An arginine on an exposed helix marks this site, flanked by a glutamate on one side and a strip of nonpolar residues on the other. It belongs to the target, a DsrE/DsrF-like family protein from Nitrospirota, and the binder is a helical miniprotein of 78 residues. All structures and binding outcomes here are computer predictions based on how a model rates the interface, and none is measured.

Target: MATSIVLVIREDPRTTHRPVEALRIALGLAAGENPITVVLLGAAGQLLAEETDDIVDVEILEKYLPSFEQLEIPFLLVLPEGATPDLQEGFQVTFGSVEQVQAAIAQADRVLVF

Starting binder: HHHFLLSPEDFLSIFEAFKDLSPEDLIAFVRVMLAFDDEEAAEFALSLIRAIAEHKGSPEYEEAYREASREFEEHFGR

Folding the sequences together gives this model.
Amino acid sequence: MATSIVLVIREDPRTTHRPVEALRIALGLAAGENPITVVLLGAAGQLLAEETDDIVDVEILEKYLPSFEQLEIPFLLVLPEGATPDLQEGFQVTFGSVEQVQAAIAQADRVLVF
Amino acid sequence: HHHFLLSPEDFLSIFEAFKDLSPEDLIAFVRVMLAFDDEEAAEFALSLIRAIAEHKGSPEYEEAYREASREFEEHFGR
């Protein structure tokens, strides 16, 4: 039976390597038959921004992101109220609430937090 | 330099999330890292699979670790 996974990223990818590190792990998990949802909280939404020049490990991020689009890996973004970031097109993105994140976590077989 | 620097706490958290994945899923995880030439992530993946195989104590997981190790060594020219 497939293992559902929620991976939560909450740190700012412009100040730390951990968000890009989390995406590398997420894609590895997606190679199996494991449905995975990536939750991006606050500044973590910058991983999908049109402007990525300031992202730590941006070179690796750029190598990995096309696969997230190709595999249609869902992103659930929870941004500050009123935030409308300029995001790259092509990704499967849902803008949501803390309550939707809590529901996703509760339904998942495994949860990772970065 | 590509950062892949996990604390022991992070490793244990990921171990707990991965320990029940099939041997096939664990090999696939390593193969993704190899496909991206991501040596540091592949080294992490091998350490994780080794720990899981030791935890499970089963031949199938031990073989998965050996297979993943062979692919890693082949890919990076060891």

The arginine is R24, which meets the binder's H3, F4 and D38. The binder's first helix runs past the target's R18, R110 and L112, and its second crosses the target's I25, G28 and L29 toward Y64. Every mutation is in the binder, and each mutant is compared with the parent sequence, the best design up to that point.

I14V shortens a first-helix residue that only grazes the target's I25, L112 and F114. The modelled interaction is essentially unchanged, and the parent sequence stays. Valine brushes the same residues, so the missing carbon probably contributed little.

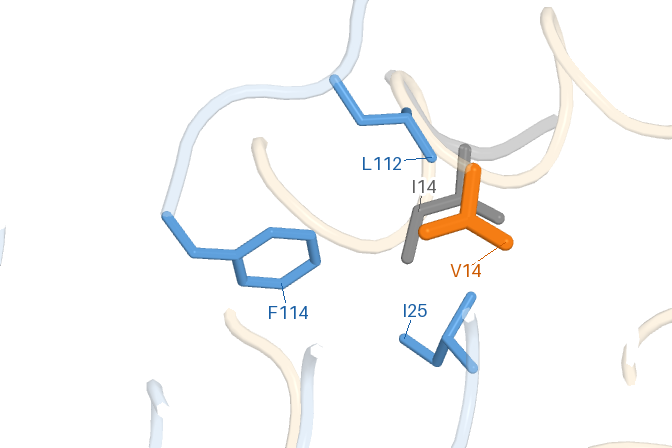
I14V near the target's I25, L112 and F114, with the old side chain gray, the new one orange and target residues blue. These views use one predicted model apiece and draw its polar contacts as dashes; a bond that most other predictions lack is treated as absent in the text.

M33Q changes a second-helix methionine lying loosely against the target's R24, I25, G28 and Y64. The mutant is expected to be a weaker binder and is dropped. Glutamine hydrogen-bonds to Y64 and the backbone of R24, while the binder's D25 loses its bond to the target's N34. The new bonds may not repay the cost of stripping water from an amide.

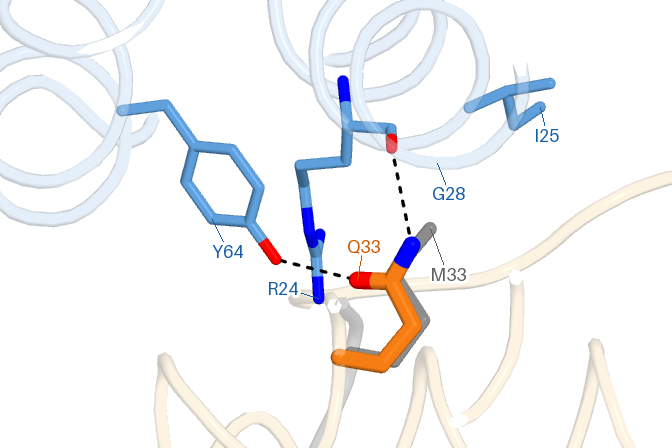
M33Q with the target's R24, I25, G28 and Y64.

F18L replaces a first-helix ring resting on the target's I25 and L29. The modelled interaction gets stronger, and this becomes the parent sequence. Leucine keeps L29, and the binder's F44 now reaches I25. A smaller nonpolar side chain may let its neighbours settle closer to the target.

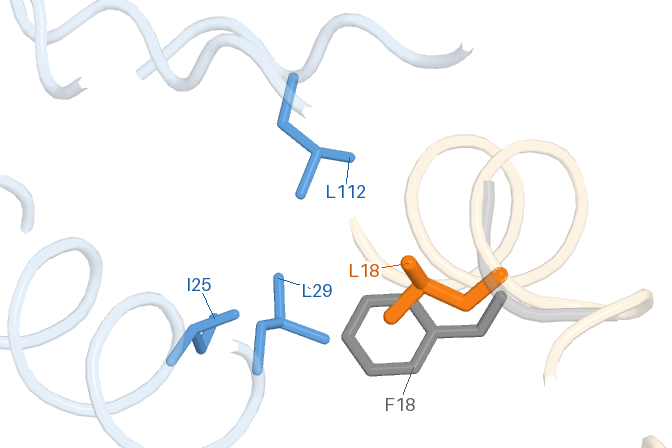
F18L with the target's I25, L29 and L112.

L5H alters the N-terminal loop, where leucine touches the target's H17 and its backbone bonds to the target's E21. The mutation is predicted to be advantageous and is carried forward. Histidine retains just the backbone bond, but the binder's H3 gains contact and a hydrogen bond with the target's D57. The benefit may come from how the loop sits.

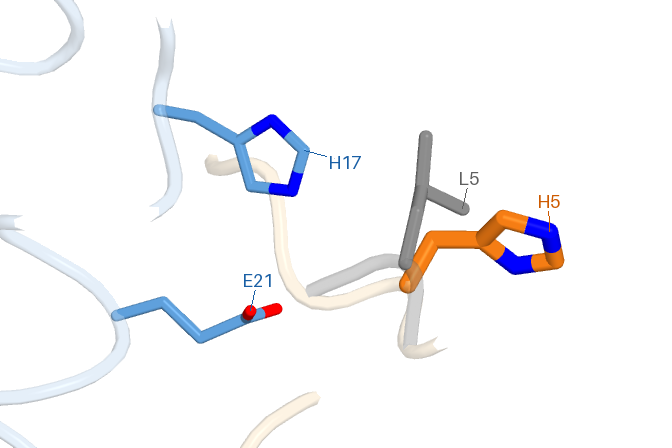
L5H beside the target's H17 and E21.

I14M lengthens a residue that now leans on the target's L112 and F114. It is predicted to be tolerated, with no real gain, and is not kept. Methionine trades F114 for I25, which the binder's F44 releases, apparently an even exchange of nonpolar contacts.

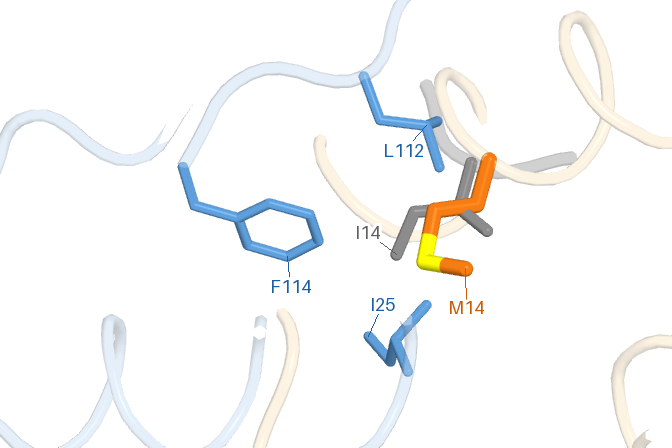
I14M among the target's I25, L112 and F114.

F4Y adds a hydroxyl to the loop ring lying across the target's E21, R24 and I25. The modelled interaction gets much weaker, and the mutant is discarded. Tyrosine merely skims E21. The binder's H2 leaves the target's I60, and the backbone bonds from the binder's H3 and H5 to R24 and E21 disappear. The site seems to fit phenylalanine so closely that an extra oxygen unseats the loop.

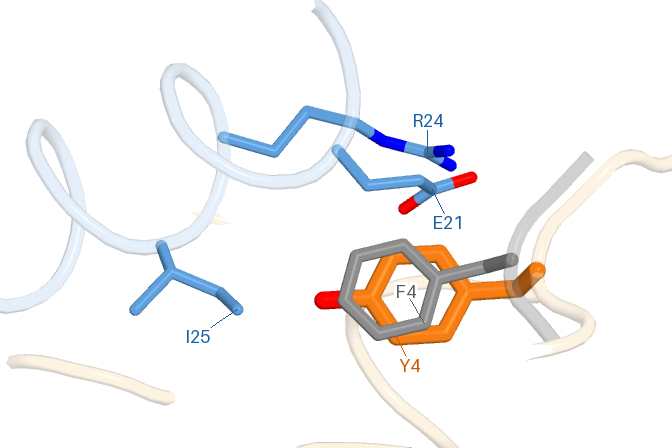
F4Y with the target's E21, R24 and I25.

L18G removes the side chain that contacts the target's L29. A weaker binder is expected, so leucine stays. Glycine makes no lasting contact, and although the binder's L6 and I14 pick up the target's I25, its F44 lets go. Position 18 probably needs some nonpolar bulk, and glycine also tends to destabilize helices.

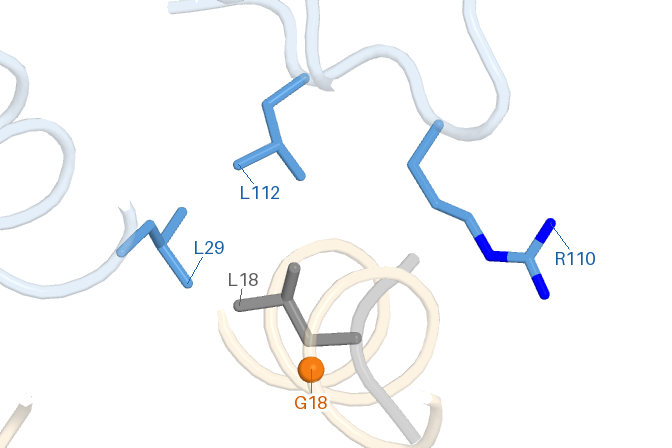
L18G with the target's L29, R110 and L112.

M33Q and D38E come together. The methionine sits lightly by the target's R24, G28 and Y64, while the loop aspartate forms a salt bridge with R24 and a hydrogen bond with Y64. The pair is predicted to be very damaging and is rejected. Glutamine lies against R24, and glutamate keeps both polar links and adds a salt bridge to the target's K63. However, the binder's H3 loses the target's H17 and its backbone bond to R24. Rearrangement around the arginine may be the cost, but glutamate's share is not isolated.

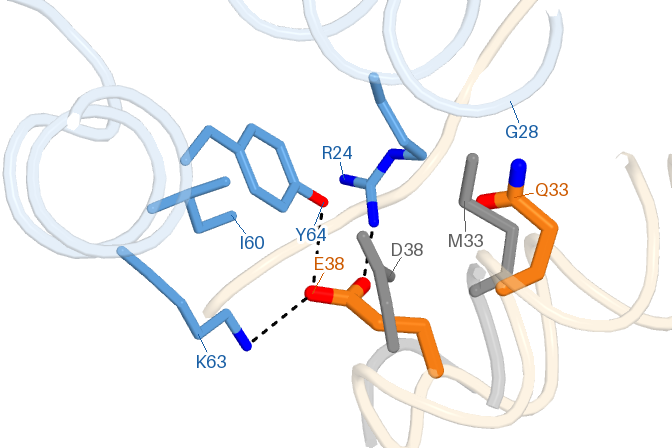
D38E and M33Q with the target's R24, G28, I60, K63 and Y64.

F4I puts a branched aliphatic side chain in place of the ring on the target's E21, R24 and I25. This mutant is expected to bind far more weakly and is set aside. Isoleucine reaches E21 and R24 but misses I25, and the binder's H3 loses hydrogen bonds to the target's R24 and D57. Taken with tyrosine, this suggests that the loop depends on phenylalanine's particular shape.

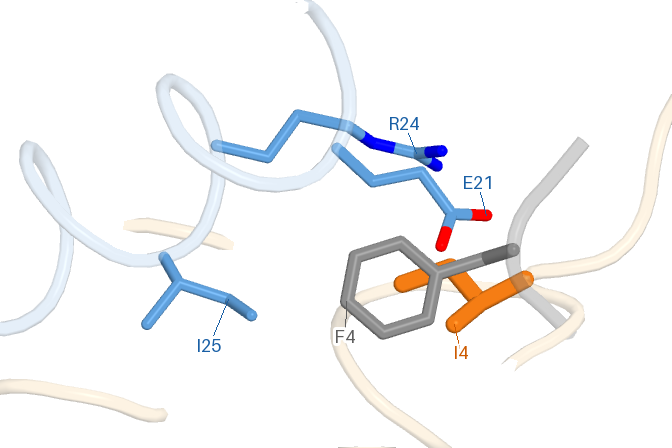
F4I against the target's E21, R24 and I25.

F29Y with D38H changes both the second-helix ring covering the target's I25, G28 and L29 and the aspartate bonded to its R24 and Y64. The modelled interaction weakens sharply, and neither is kept. Tyrosine loses I25, while histidine touches and hydrogen-bonds to R24 without the salt bridge or the Y64 bond. The binder's F4 also slips off the target's E21 and I25. Either the added hydroxyl or the lost charge could be responsible.

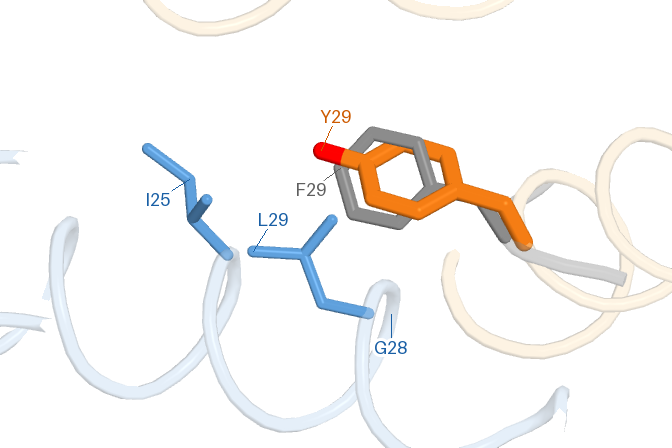
F29Y over the target's I25, G28 and L29.

S13M with F36Y alters a first-helix serine that grazes the target's L112 and a second-helix ring set against its L27, K63 and Y64. Together they are predicted to be damaging, and the parent sequence stands. Methionine spreads over the target's L112, V113 and F114, and tyrosine keeps the old contacts while bonding to its S67. Elsewhere the binder's H3 and F44 release the target's D57 and I25, respectively. Local gains may disturb the wider fit, though neither mutation can be singled out.

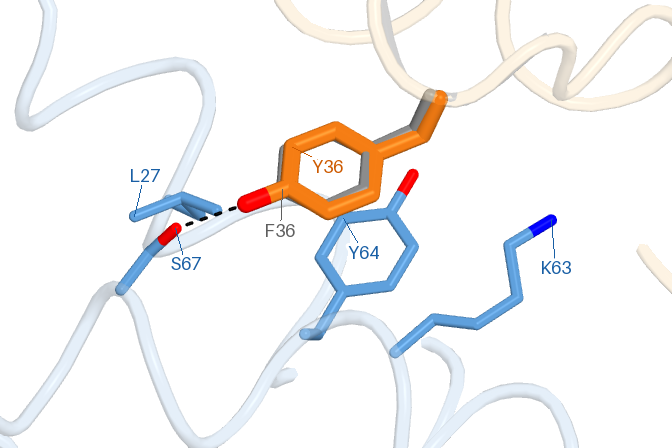
F36Y with the target's L27, K63, Y64 and S67.

A17V with S47R changes a first-helix alanine touching the target's L112 and a third-helix serine with no persistent target contact. The mutant is expected to be a stronger binder and becomes the parent sequence. Valine reaches the target's I5, R110 and L112, while the new arginine stays clear of the interface. The binder's L6, I14 and M33 close onto the target's I25, though its L18 leaves L29. Better filling against the target's strands is a plausible reason, but an indirect effect of S47R cannot be excluded.

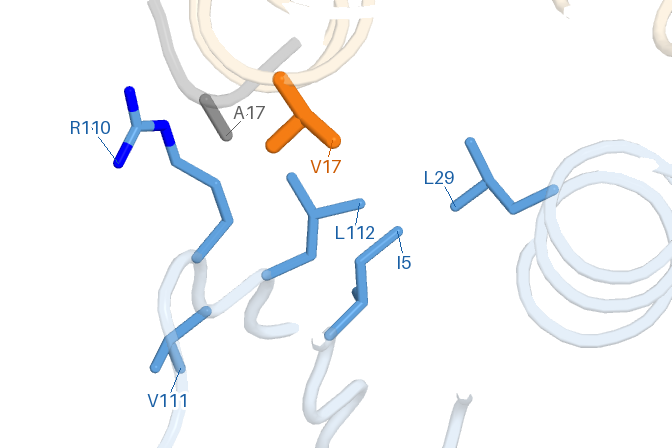
A17V with the target's I5, L29, R110, V111 and L112.

F29Q substitutes an amide for the ring over the target's I25, G28 and L29. Predicted binding falls steeply, and phenylalanine is retained. Glutamine touches only G28, and the binder's L6, I14 and M33 all withdraw from I25. Glycine leaves a shallow hollow in the target's helix, which a flat nonpolar ring probably covers best.

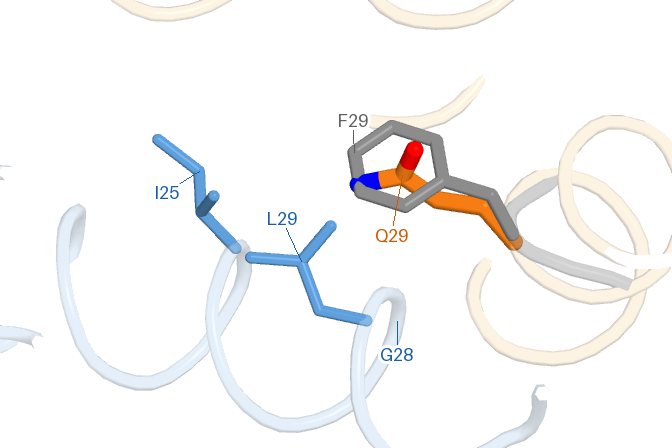
F29Q at the target's I25, G28 and L29.

F36N puts a small polar residue where the ring meets the target's L27, K63 and Y64. The modelled interaction holds about level, and the mutation is not adopted. Asparagine gives up L27 but still touches Y64, and its backbone bonds to K63. The ring appears dispensable here, perhaps because the binder's D38 also moves against Y64.

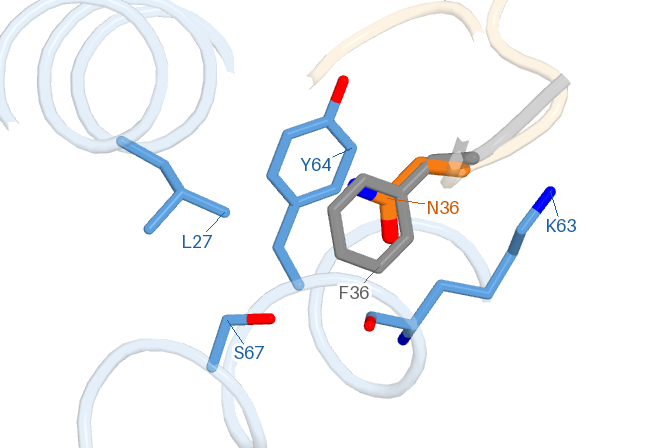
F36N with the target's L27, K63, Y64 and S67.

F36L with A41Y replaces that same ring on the target's L27, K63 and Y64, along with a third-helix alanine just within reach of its R24. A much weaker binder is predicted, and both are dropped. Leucine makes the contacts asparagine made, while tyrosine presses onto the target's R24 and I25. The binder's H3 loses hydrogen bonds to R24 and the target's D57. Since position 36 tolerated losing its ring, crowding by tyrosine is the likelier cause, although it is not tested alone.

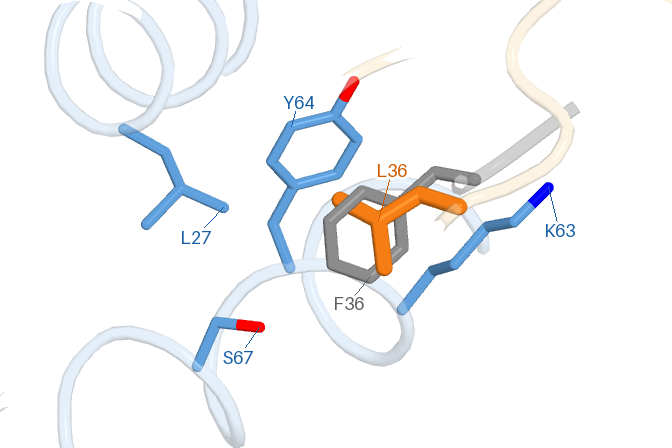
F36L with the target's L27, K63, Y64 and S67.

F44Y with I52V changes two third-helix residues, a ring touching the target's I25 and an isoleucine away from the interface. The pair is predicted to be tolerated without improving on the parent sequence, which stays. Tyrosine keeps I25 and valine remains out of contact. The binder's H3 again loses hydrogen bonds to the target's R24 and D57, and the contacts do not explain why that costs so little here.

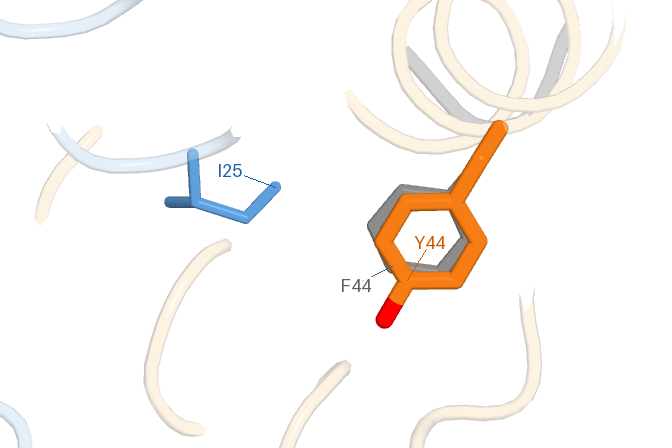
F44Y next to the target's I25.

D10E extends the first-helix aspartate that forms a salt bridge with the target's R18. The modelled interaction gets weaker, so aspartate remains. Glutamate preserves the bridge but brings its charge near the target's E21, and the binder's L6, M33 and F44 lose the target's I25. Repulsion between the two acids is a likely cause.

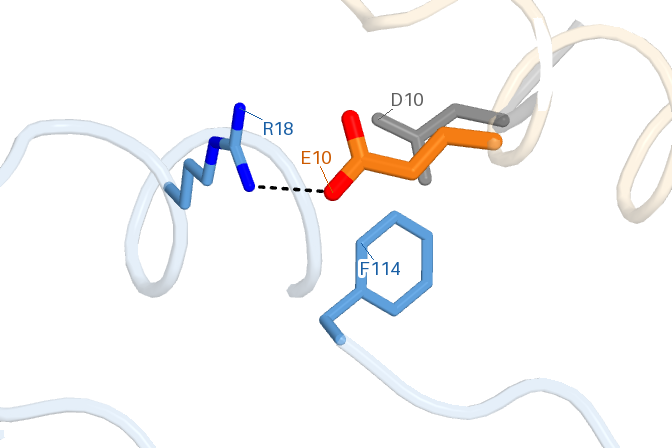
D10E with the target's R18 and F114.

V17I with F29H alters the valine against the target's I5, R110 and L112 and the ring over its I25, G28 and L29. The combination is predicted to be severely damaging and is not kept. Isoleucine loses I5, and histidine bonds to the backbone of G28 and touches G28 and L29 but loses I25. This echoes the other polar replacements at position 29, though isoleucine may contribute too.

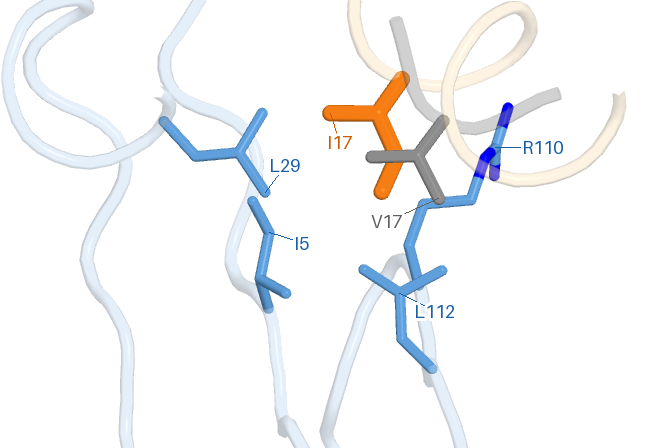
V17I with the target's I5, L29, R110 and L112.

The best design overall carries L5H, A17V, F18L and S47R. It is expected to be a much stronger binder than the starting design, and its interface is predicted with confidence.

Final binder: HHHFHLSPEDFLSIFEVLKDLSPEDLIAFVRVMLAFDDEEAAEFALRLIRAIAEHKGSPEYEEAYREASREFEEHFGR

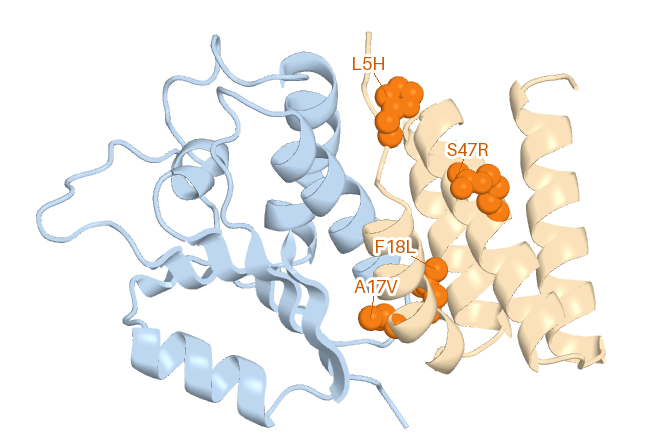
The final complex, with the target pale blue, the binder pale orange and side chains that differ from the start as orange spheres.

The predictions favor a binder that surrounds the target's I25 with nonpolar side chains. Phenylalanines at binder positions 4 and 29 carry this interface, the first beside the target's E21 and R24 and the second over its G28, and every mutant replacing either is predicted to bind far more weakly. Leucine at 18, methionine at 33 and a nonpolar residue at 14 support them. Valine at 17, seen only alongside arginine at 47, fits against the target's strands, and histidine is favored over leucine at 5.

Around this core, the favored design places aspartates at binder positions 10, 20 and 38 opposite the target's R18, R110 and R24, though only position 10 is varied alone. Positions 14, 36 and 44 allow some variation. The predictions argue against polar groups at 4, 29 and 33, glycine at 18, a longer acid near the target's E21 and probably bulk at 41. An added hydrogen bond or salt bridge is not expected to help if it unseats the binder's N-terminal loop or uncovers the target's I25.